Researcher: The target is a plasmid stabilisation system family protein from Pseudomonadota.

Target sequence: MQVEWHPLALEDRDVIVAYLELLNPNAASSVLRGLVLAGDSLALFPTRGRVGLATGTRELVAVWPYLIVYEVDMSSDTARILRIWHVAQDRP

Starting binder: MSLYEKIKEKLEKGIENPEGKEAIIKDLKEIIEMVKESEEANLSEKDREELIEDLEDLLEMVESLPERMMSKDEKQNYYYYMFIIAFEYLGK

Predicted structure:
């Protein structure tokens, strides 16, 4: 199964990493690595995330407190990462 | 049994019943030692060094985790990360 990052999810990731770079560069590196590894794991384990709040989505706590929202598109054999969310923030 | 099959078996047990940070660290250290001690003919010295480096980076990430209770999903994450790292170098 292929893994695809929606442009909005890439922007979410960039914003998170940039914010953490200001506070603790080592944390920024670790979080980025965890987000990338979590996303890559969906190629082997596309259904490991729980059913999400939005219809047709799944959610995976990648590296606490960050949560990946994704969908599995069977027509293209793709797990598509849609957004990255912070568990303490309001959900879209 | 191949190096990958031995690692996979260990990771599958961790995914099924993840115990926590200390167990994750122990399992990760054991996998690193298995890679160092193996005589896997299909693993070049460069790839062996990169695999060990990737696993050691993950170990550093886990060792830096805050002292807090992790959910089952969070504990499983680190076994999935070990799995995808091992697959990239050893999977066929």
């Amino acid at each position: 199964m292929q893994v695809e990052w929606h442009p909005l999810a890439l922007e979410d990731r960039d914003v998170i990493v940039a914010y953490l770079e200001l506070l603790n560069p080592n944390a920024a590196s670790s979080v980025l690595r965890g987000l990338v590894l979590a996303g890559d794991s969906l190629a082997l384990f596309p259904t490991r995330g729980r059913v999400g709040l939005a219809t047709g989505t799944r959610e995976l706590v990648a590296v606490w407190p960050y949560l990946i929202v994704y969908e599995v598109d069977m027509s293209s054999d793709t797990a598509r990462i849609l957004r990255i969310w912070h568990v303490a923030q309001d959900r879209p | 049994m191949s190096l990958y099959e031995k690692i996979k078996e260990k990771l599958e047990k961790g995914i099924e019943n993840p115990e926590g940070k200390e167990a994750i660290i122990k399992d990760l250290k054991e996998i690193i030692e298995m890679v160092k001690e193996s005589e896997e003919a299909n693993l070049s010295e460069k790839d062996r060094e990169e695999l060990i480096e990737d696993l050691e980076d993950l170990l550093e990430m886990v060792e830096s985790l805050p002292e807090r209770m992790m959910s089952k999903d969070e504990k499983q994450n680190y076994y999935y990360y070990m799995f995808i790292i091992a697959f990239e170098y050893l999977g066929k």

Modeller: All structures and effects on binding here are computed, not measured.

Researcher: Do the binder mutations D57L, E74I and I84T cost us anything in binding?

Modeller: No, predicted binding roughly holds. L57 still touches target R33 but gives up the salt bridge, I74 mostly loses target W64, and T84 trades target L44 for S41. New contacts from binder M61 and M69 may compensate. The starting design remains the baseline.

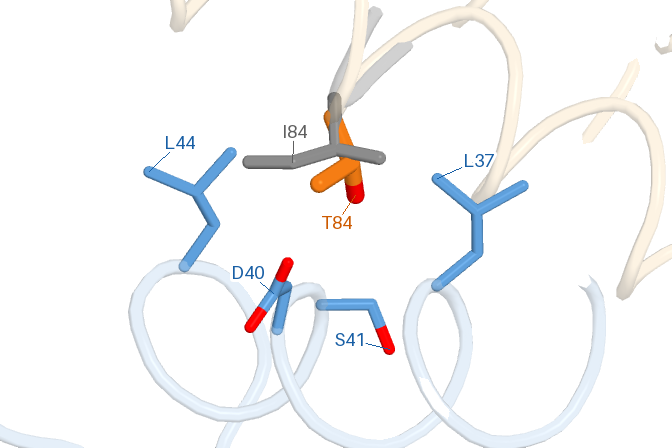
I84T near target D40, S41 and L44, with the old side chain gray, the new one orange and target residues blue. The close-ups each come from a single predicted structure, whose polar contacts are dashed; some don't hold up in repeat predictions, and the text doesn't count them.

Researcher: Explain briefly how D57I, R68V and Y81L change binding.

Modeller: They erode predicted binding. In the baseline, D57 pairs with target R33, R68 lies against target W64, and Y81 covers target L37 and A38 while hydrogen-bonding to the A62 backbone. The variant has no reliable placement, so its contacts are unknown.

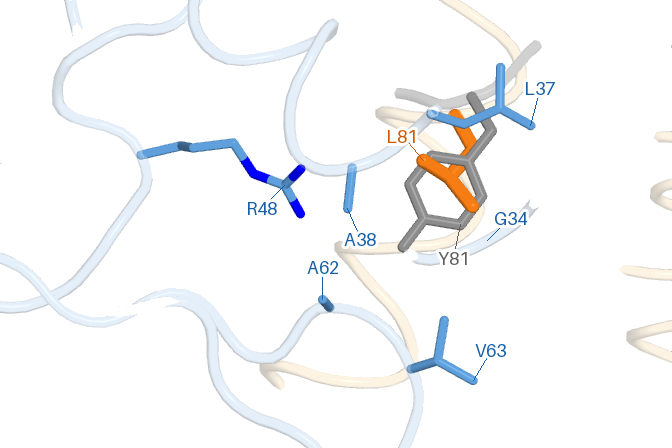
Y81L beside target L37, A38 and A62.

Researcher: In which direction do Y81E and I84E push binding?

Modeller: Sharply downward in the prediction, with no trustworthy pose. One carboxylate would face nonpolar target L37 and A38, and the other target L44 and acidic D40. Charge burial and repulsion are plausible costs.

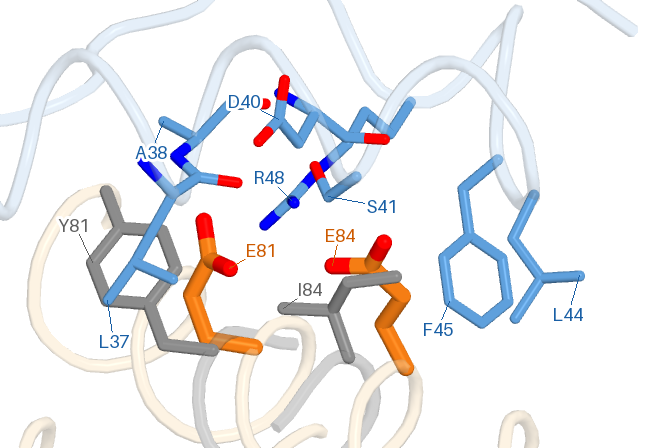
Y81E and I84E with target L37, A38, D40 and L44.

Researcher: Is E74V deleterious to binding?

Modeller: Yes, it is predicted to be. E74 rests against target W64, while the valine variant cannot be placed with confidence. The contacts don't explain this, since the similar isoleucine is tolerated alongside other mutations in the first trial.

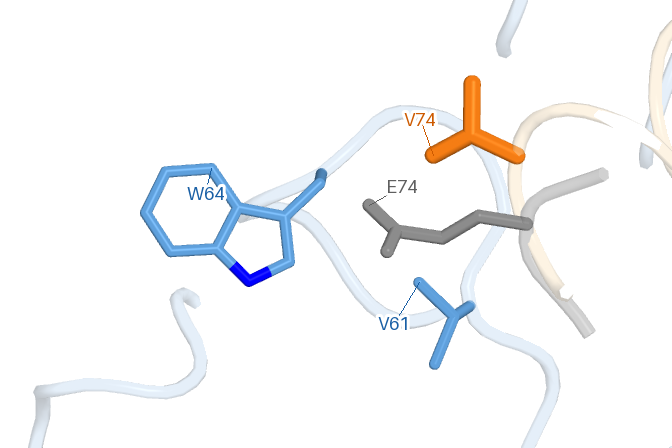
E74V near target V61 and W64.

Researcher: What's the binding verdict on F87K?

Modeller: Unfavorable: weaker predicted binding and an uncertain pose. F87 leans on target L44, and a long, charged lysine may be a poor partner for that leucine.

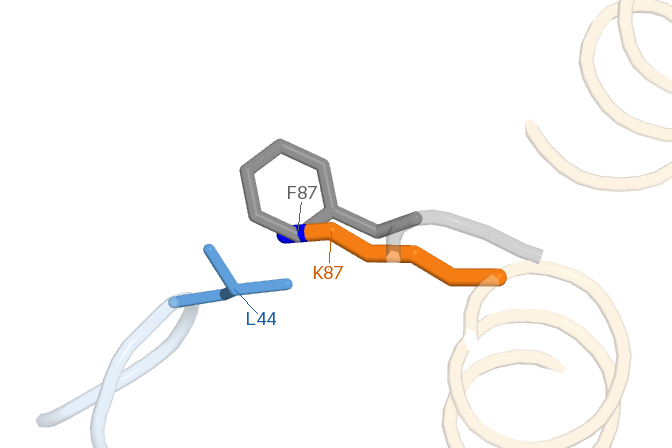
F87K beside target L44.

Researcher: Do M61Y, N77M and I84R cost us any binding?

Modeller: Yes, a great deal in the model, and no dependable pose emerges. Originally, M61 touches target G34 and V63, I84 meets target D40 and L44, and N77 hydrogen-bonds to target R48 and the V61 and A62 backbone. Methionine cannot reproduce those bonds, though any of the three mutations could be responsible.

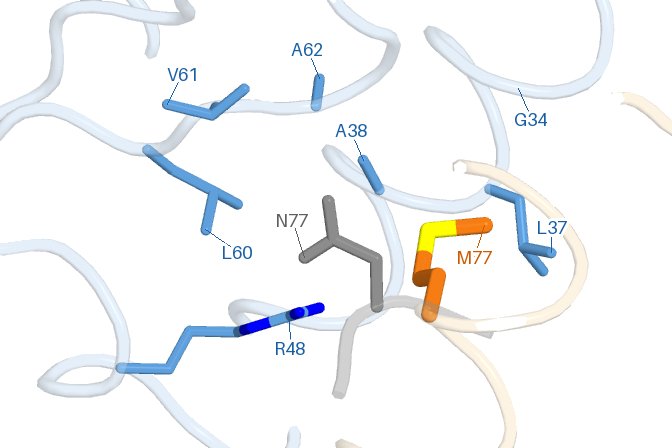
N77M among target R48, V61 and A62.

Researcher: How do L58M and Y81E change binding?

Modeller: They weaken modelled binding and leave the pose unresolved. L58 only grazes target L37, so replacing the well-packed Y81 ring with a charge seems the likelier cause.

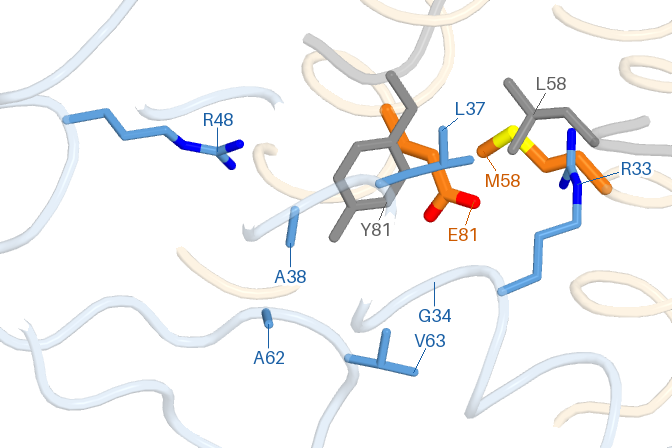
Y81E and L58M near target L37, A38 and A62.

Researcher: Which way do L58H and E74H push binding?

Modeller: Far downward, by prediction. Histidine at 58 may disturb the binder's own packing, and at 74 it may alter the contact with target W64. Without a credible pose, both remain guesses.

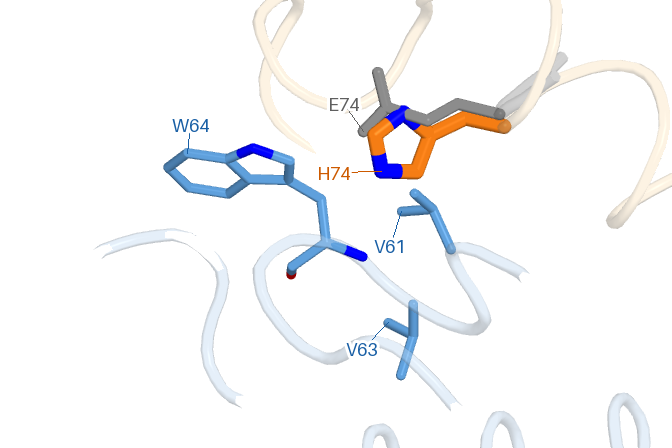
E74H near target V61 and W64, with the variant laid onto the earlier design's pose.

Researcher: Are E74I and Y81V deleterious?

Modeller: Yes, computed binding falls, and the new contacts are uncertain. Valine probably cannot cover target L37 and A38 as the Y81 ring does, but the change beside target W64 may also contribute.

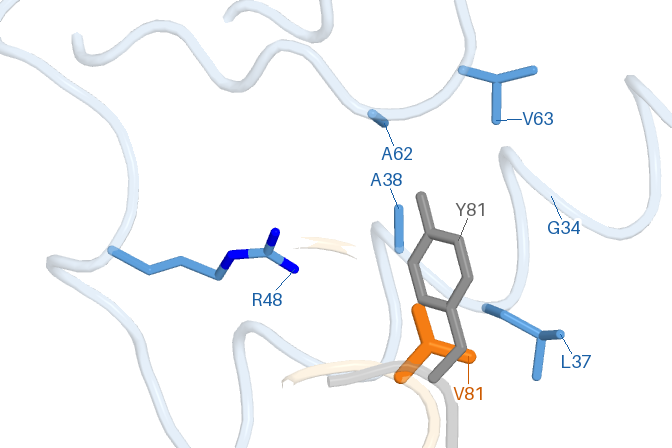
Y81V facing target L37, A38 and A62.

Researcher: What's the verdict on R68I, N77M and F83V?

Modeller: Very unfavorable: much weaker predicted binding, with no settled placement. The original residues engage target W64, R48 and F45, respectively. N77M again accompanies a large loss, which suggests that its site needs hydrogen bonds, without isolating that effect.

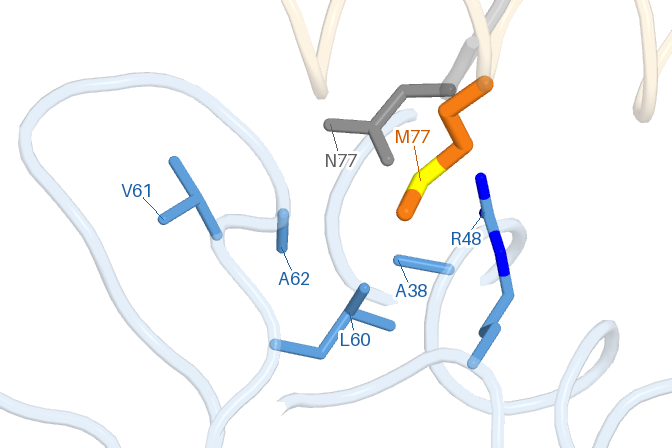
N77M with target R48, L60, V61 and A62.

Researcher: Is there a binding cost to E74M and Y78V?

Modeller: Yes, a loss is predicted. E74 contacts target W64, whereas Y78 only brushes target V63. The variant's pose is too uncertain to show what goes missing, and the baseline is still the starting design.

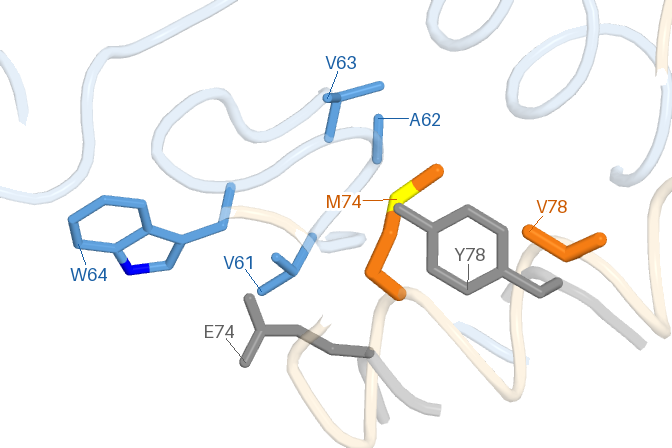
E74M and Y78V near target V63 and W64.

Researcher: Explain briefly how Y81F changes binding.

Modeller: It boosts predicted binding and becomes the baseline. Removing the hydroxyl gives up the hydrogen bond to the target's A62 backbone, but the ring keeps target L37 and A38 and adds G34. This largely nonpolar patch seems to value the ring more than the bond.

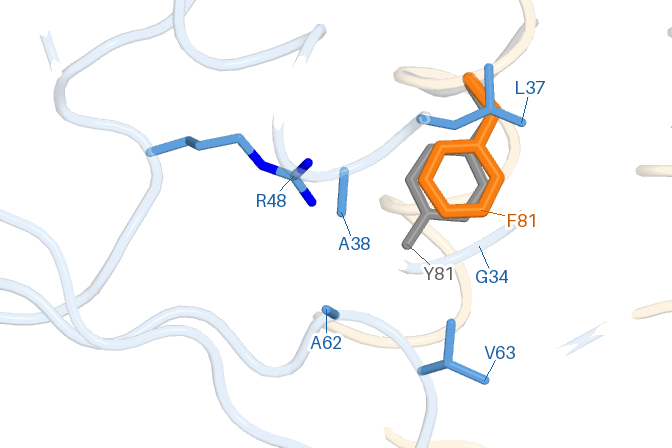
Y81F beside target G34, L37, A38 and A62.

Researcher: In which direction does Y80H push binding?

Modeller: Steeply downward in the model, so Y80 stays. Histidine keeps the contacts with target F45 and R48 and even adds a hydrogen bond to R48, so the contacts don't explain the drop. Perhaps the larger tyrosine ring covers them better.

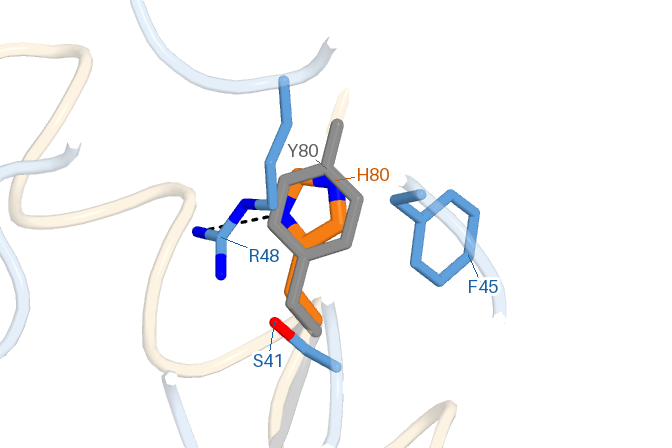
Y80H with target S41, F45 and R48.

Researcher: Are L58V and I84T deleterious?

Modeller: No, the pair is predicted to be advantageous and joins the baseline. V58, like the leucine, hardly reaches the target. T84 keeps target D40 and S41 while releasing L44, and binder E88 no longer sits near the like charge of target D40. A small polar residue may suit that spot, though neither mutation is tested alone.

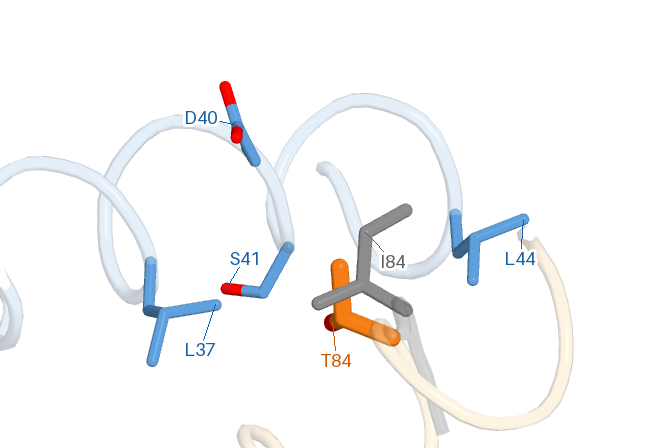
I84T beside target D40, S41 and L44.

Researcher: What's the binding verdict on M69F, F87S and E88K?

Modeller: Favorable: stronger predicted binding, and all three are carried forward. S87 touches target L44 as F87 does, while positions 69 and 88 make no persistent target contact before or after. The contacts leave this gain unexplained.

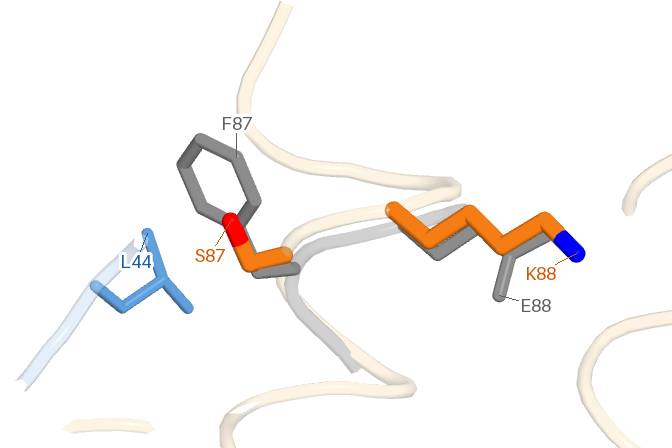
F87S and E88K near target L44.

Researcher: Do D57I and L65M cost us anything?

Modeller: No, they gain a great deal of predicted binding and enter the baseline. Where D57 only skims target R33, I57 lies against target S30, R33 and L37. M65 reaches target V61 and W64, where L65 has no lasting contact. The binder also shifts: its E53 forms a salt bridge with target R33 and its E60 hydrogen-bonds to target S30, while its R68 and E74 leave target W64. Added nonpolar packing plausibly helps, but the credit belongs to the pair.

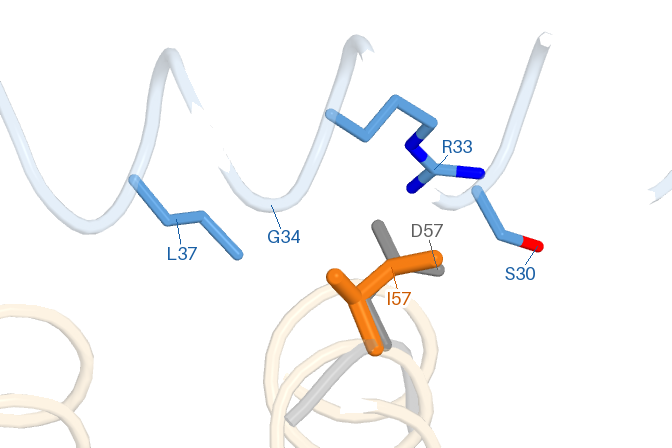
D57I near target S30, R33 and L37, with the old binder laid onto the new pose.

Researcher: How do T84M and I85W change binding?

Modeller: They severely erode predicted binding, so the baseline stands. M84 adds target L37 and D40 to the threonine's contacts, W85 stays on target L37, and binder M61 loses target V63 while gaining L37. The bulkier side chains may crowd the interface around that leucine.

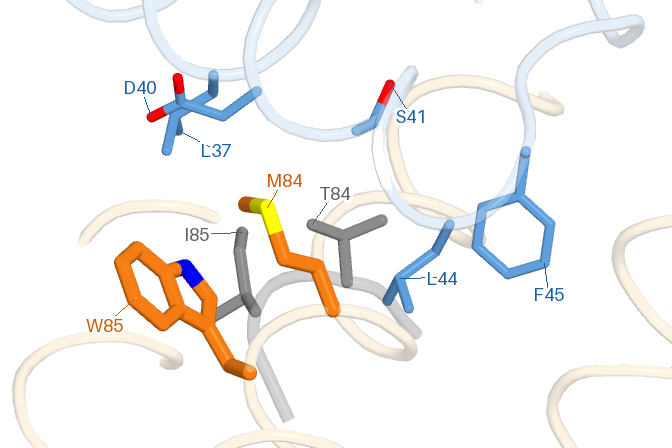
T84M and I85W with target L37, D40, S41 and L44.

Researcher: Which design is best overall?

Modeller: The one carrying D57I, L58V, L65M, M69F, Y81F, I84T, F87S and E88K. It has a confidently modelled interface and is predicted to bind far better than the start.

Final binder: MSLYEKIKEKLEKGIENPEGKEAIIKDLKEIIEMVKESEEANLSEKDREELIEDLEIVLEMVESMPERFMSKDEKQNYYYFMFTIASKYLGK

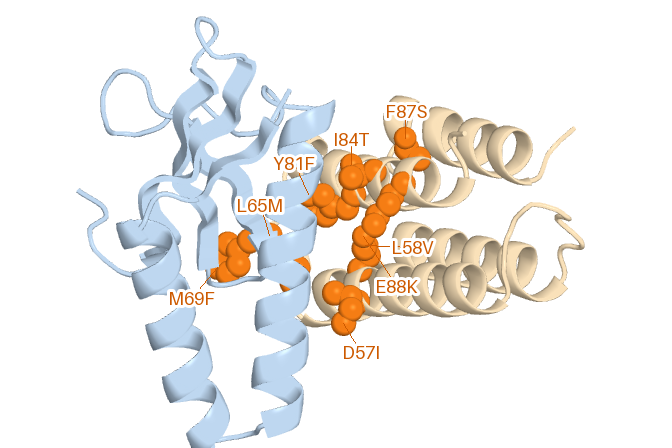
The whole final complex, with the target pale blue, the binder pale orange and side chains that differ from the start as orange spheres.

Researcher: What does this target want from a binder?

Modeller: The predictions favor an aromatic core on the binder's fourth helix: Y80 against target F45 and R48, F81 against target A38, S41 and L60, and F83 against target F45. Beside it, they favor modest side chains, with T84 on target S41 and L44, and I85 on target L37.

Nonpolar packing extends through binder I57 near target L37, M61 on target G34 and V63, and the binder loop's M65, P66 and F69 around target W64. The target's arginines take polar partners: binder E53 and D54 for R33, and binder D73, Q76 and N77 for R48.

As single mutations, histidine at 80, valine at 74 and lysine at 87 are disfavored. With less certainty, because the evidence comes from combinations, the predictions also argue against losing the ring at 81, putting charge at 81 or 84, replacing N77 with methionine, or adding bulk at 84 and 85 together.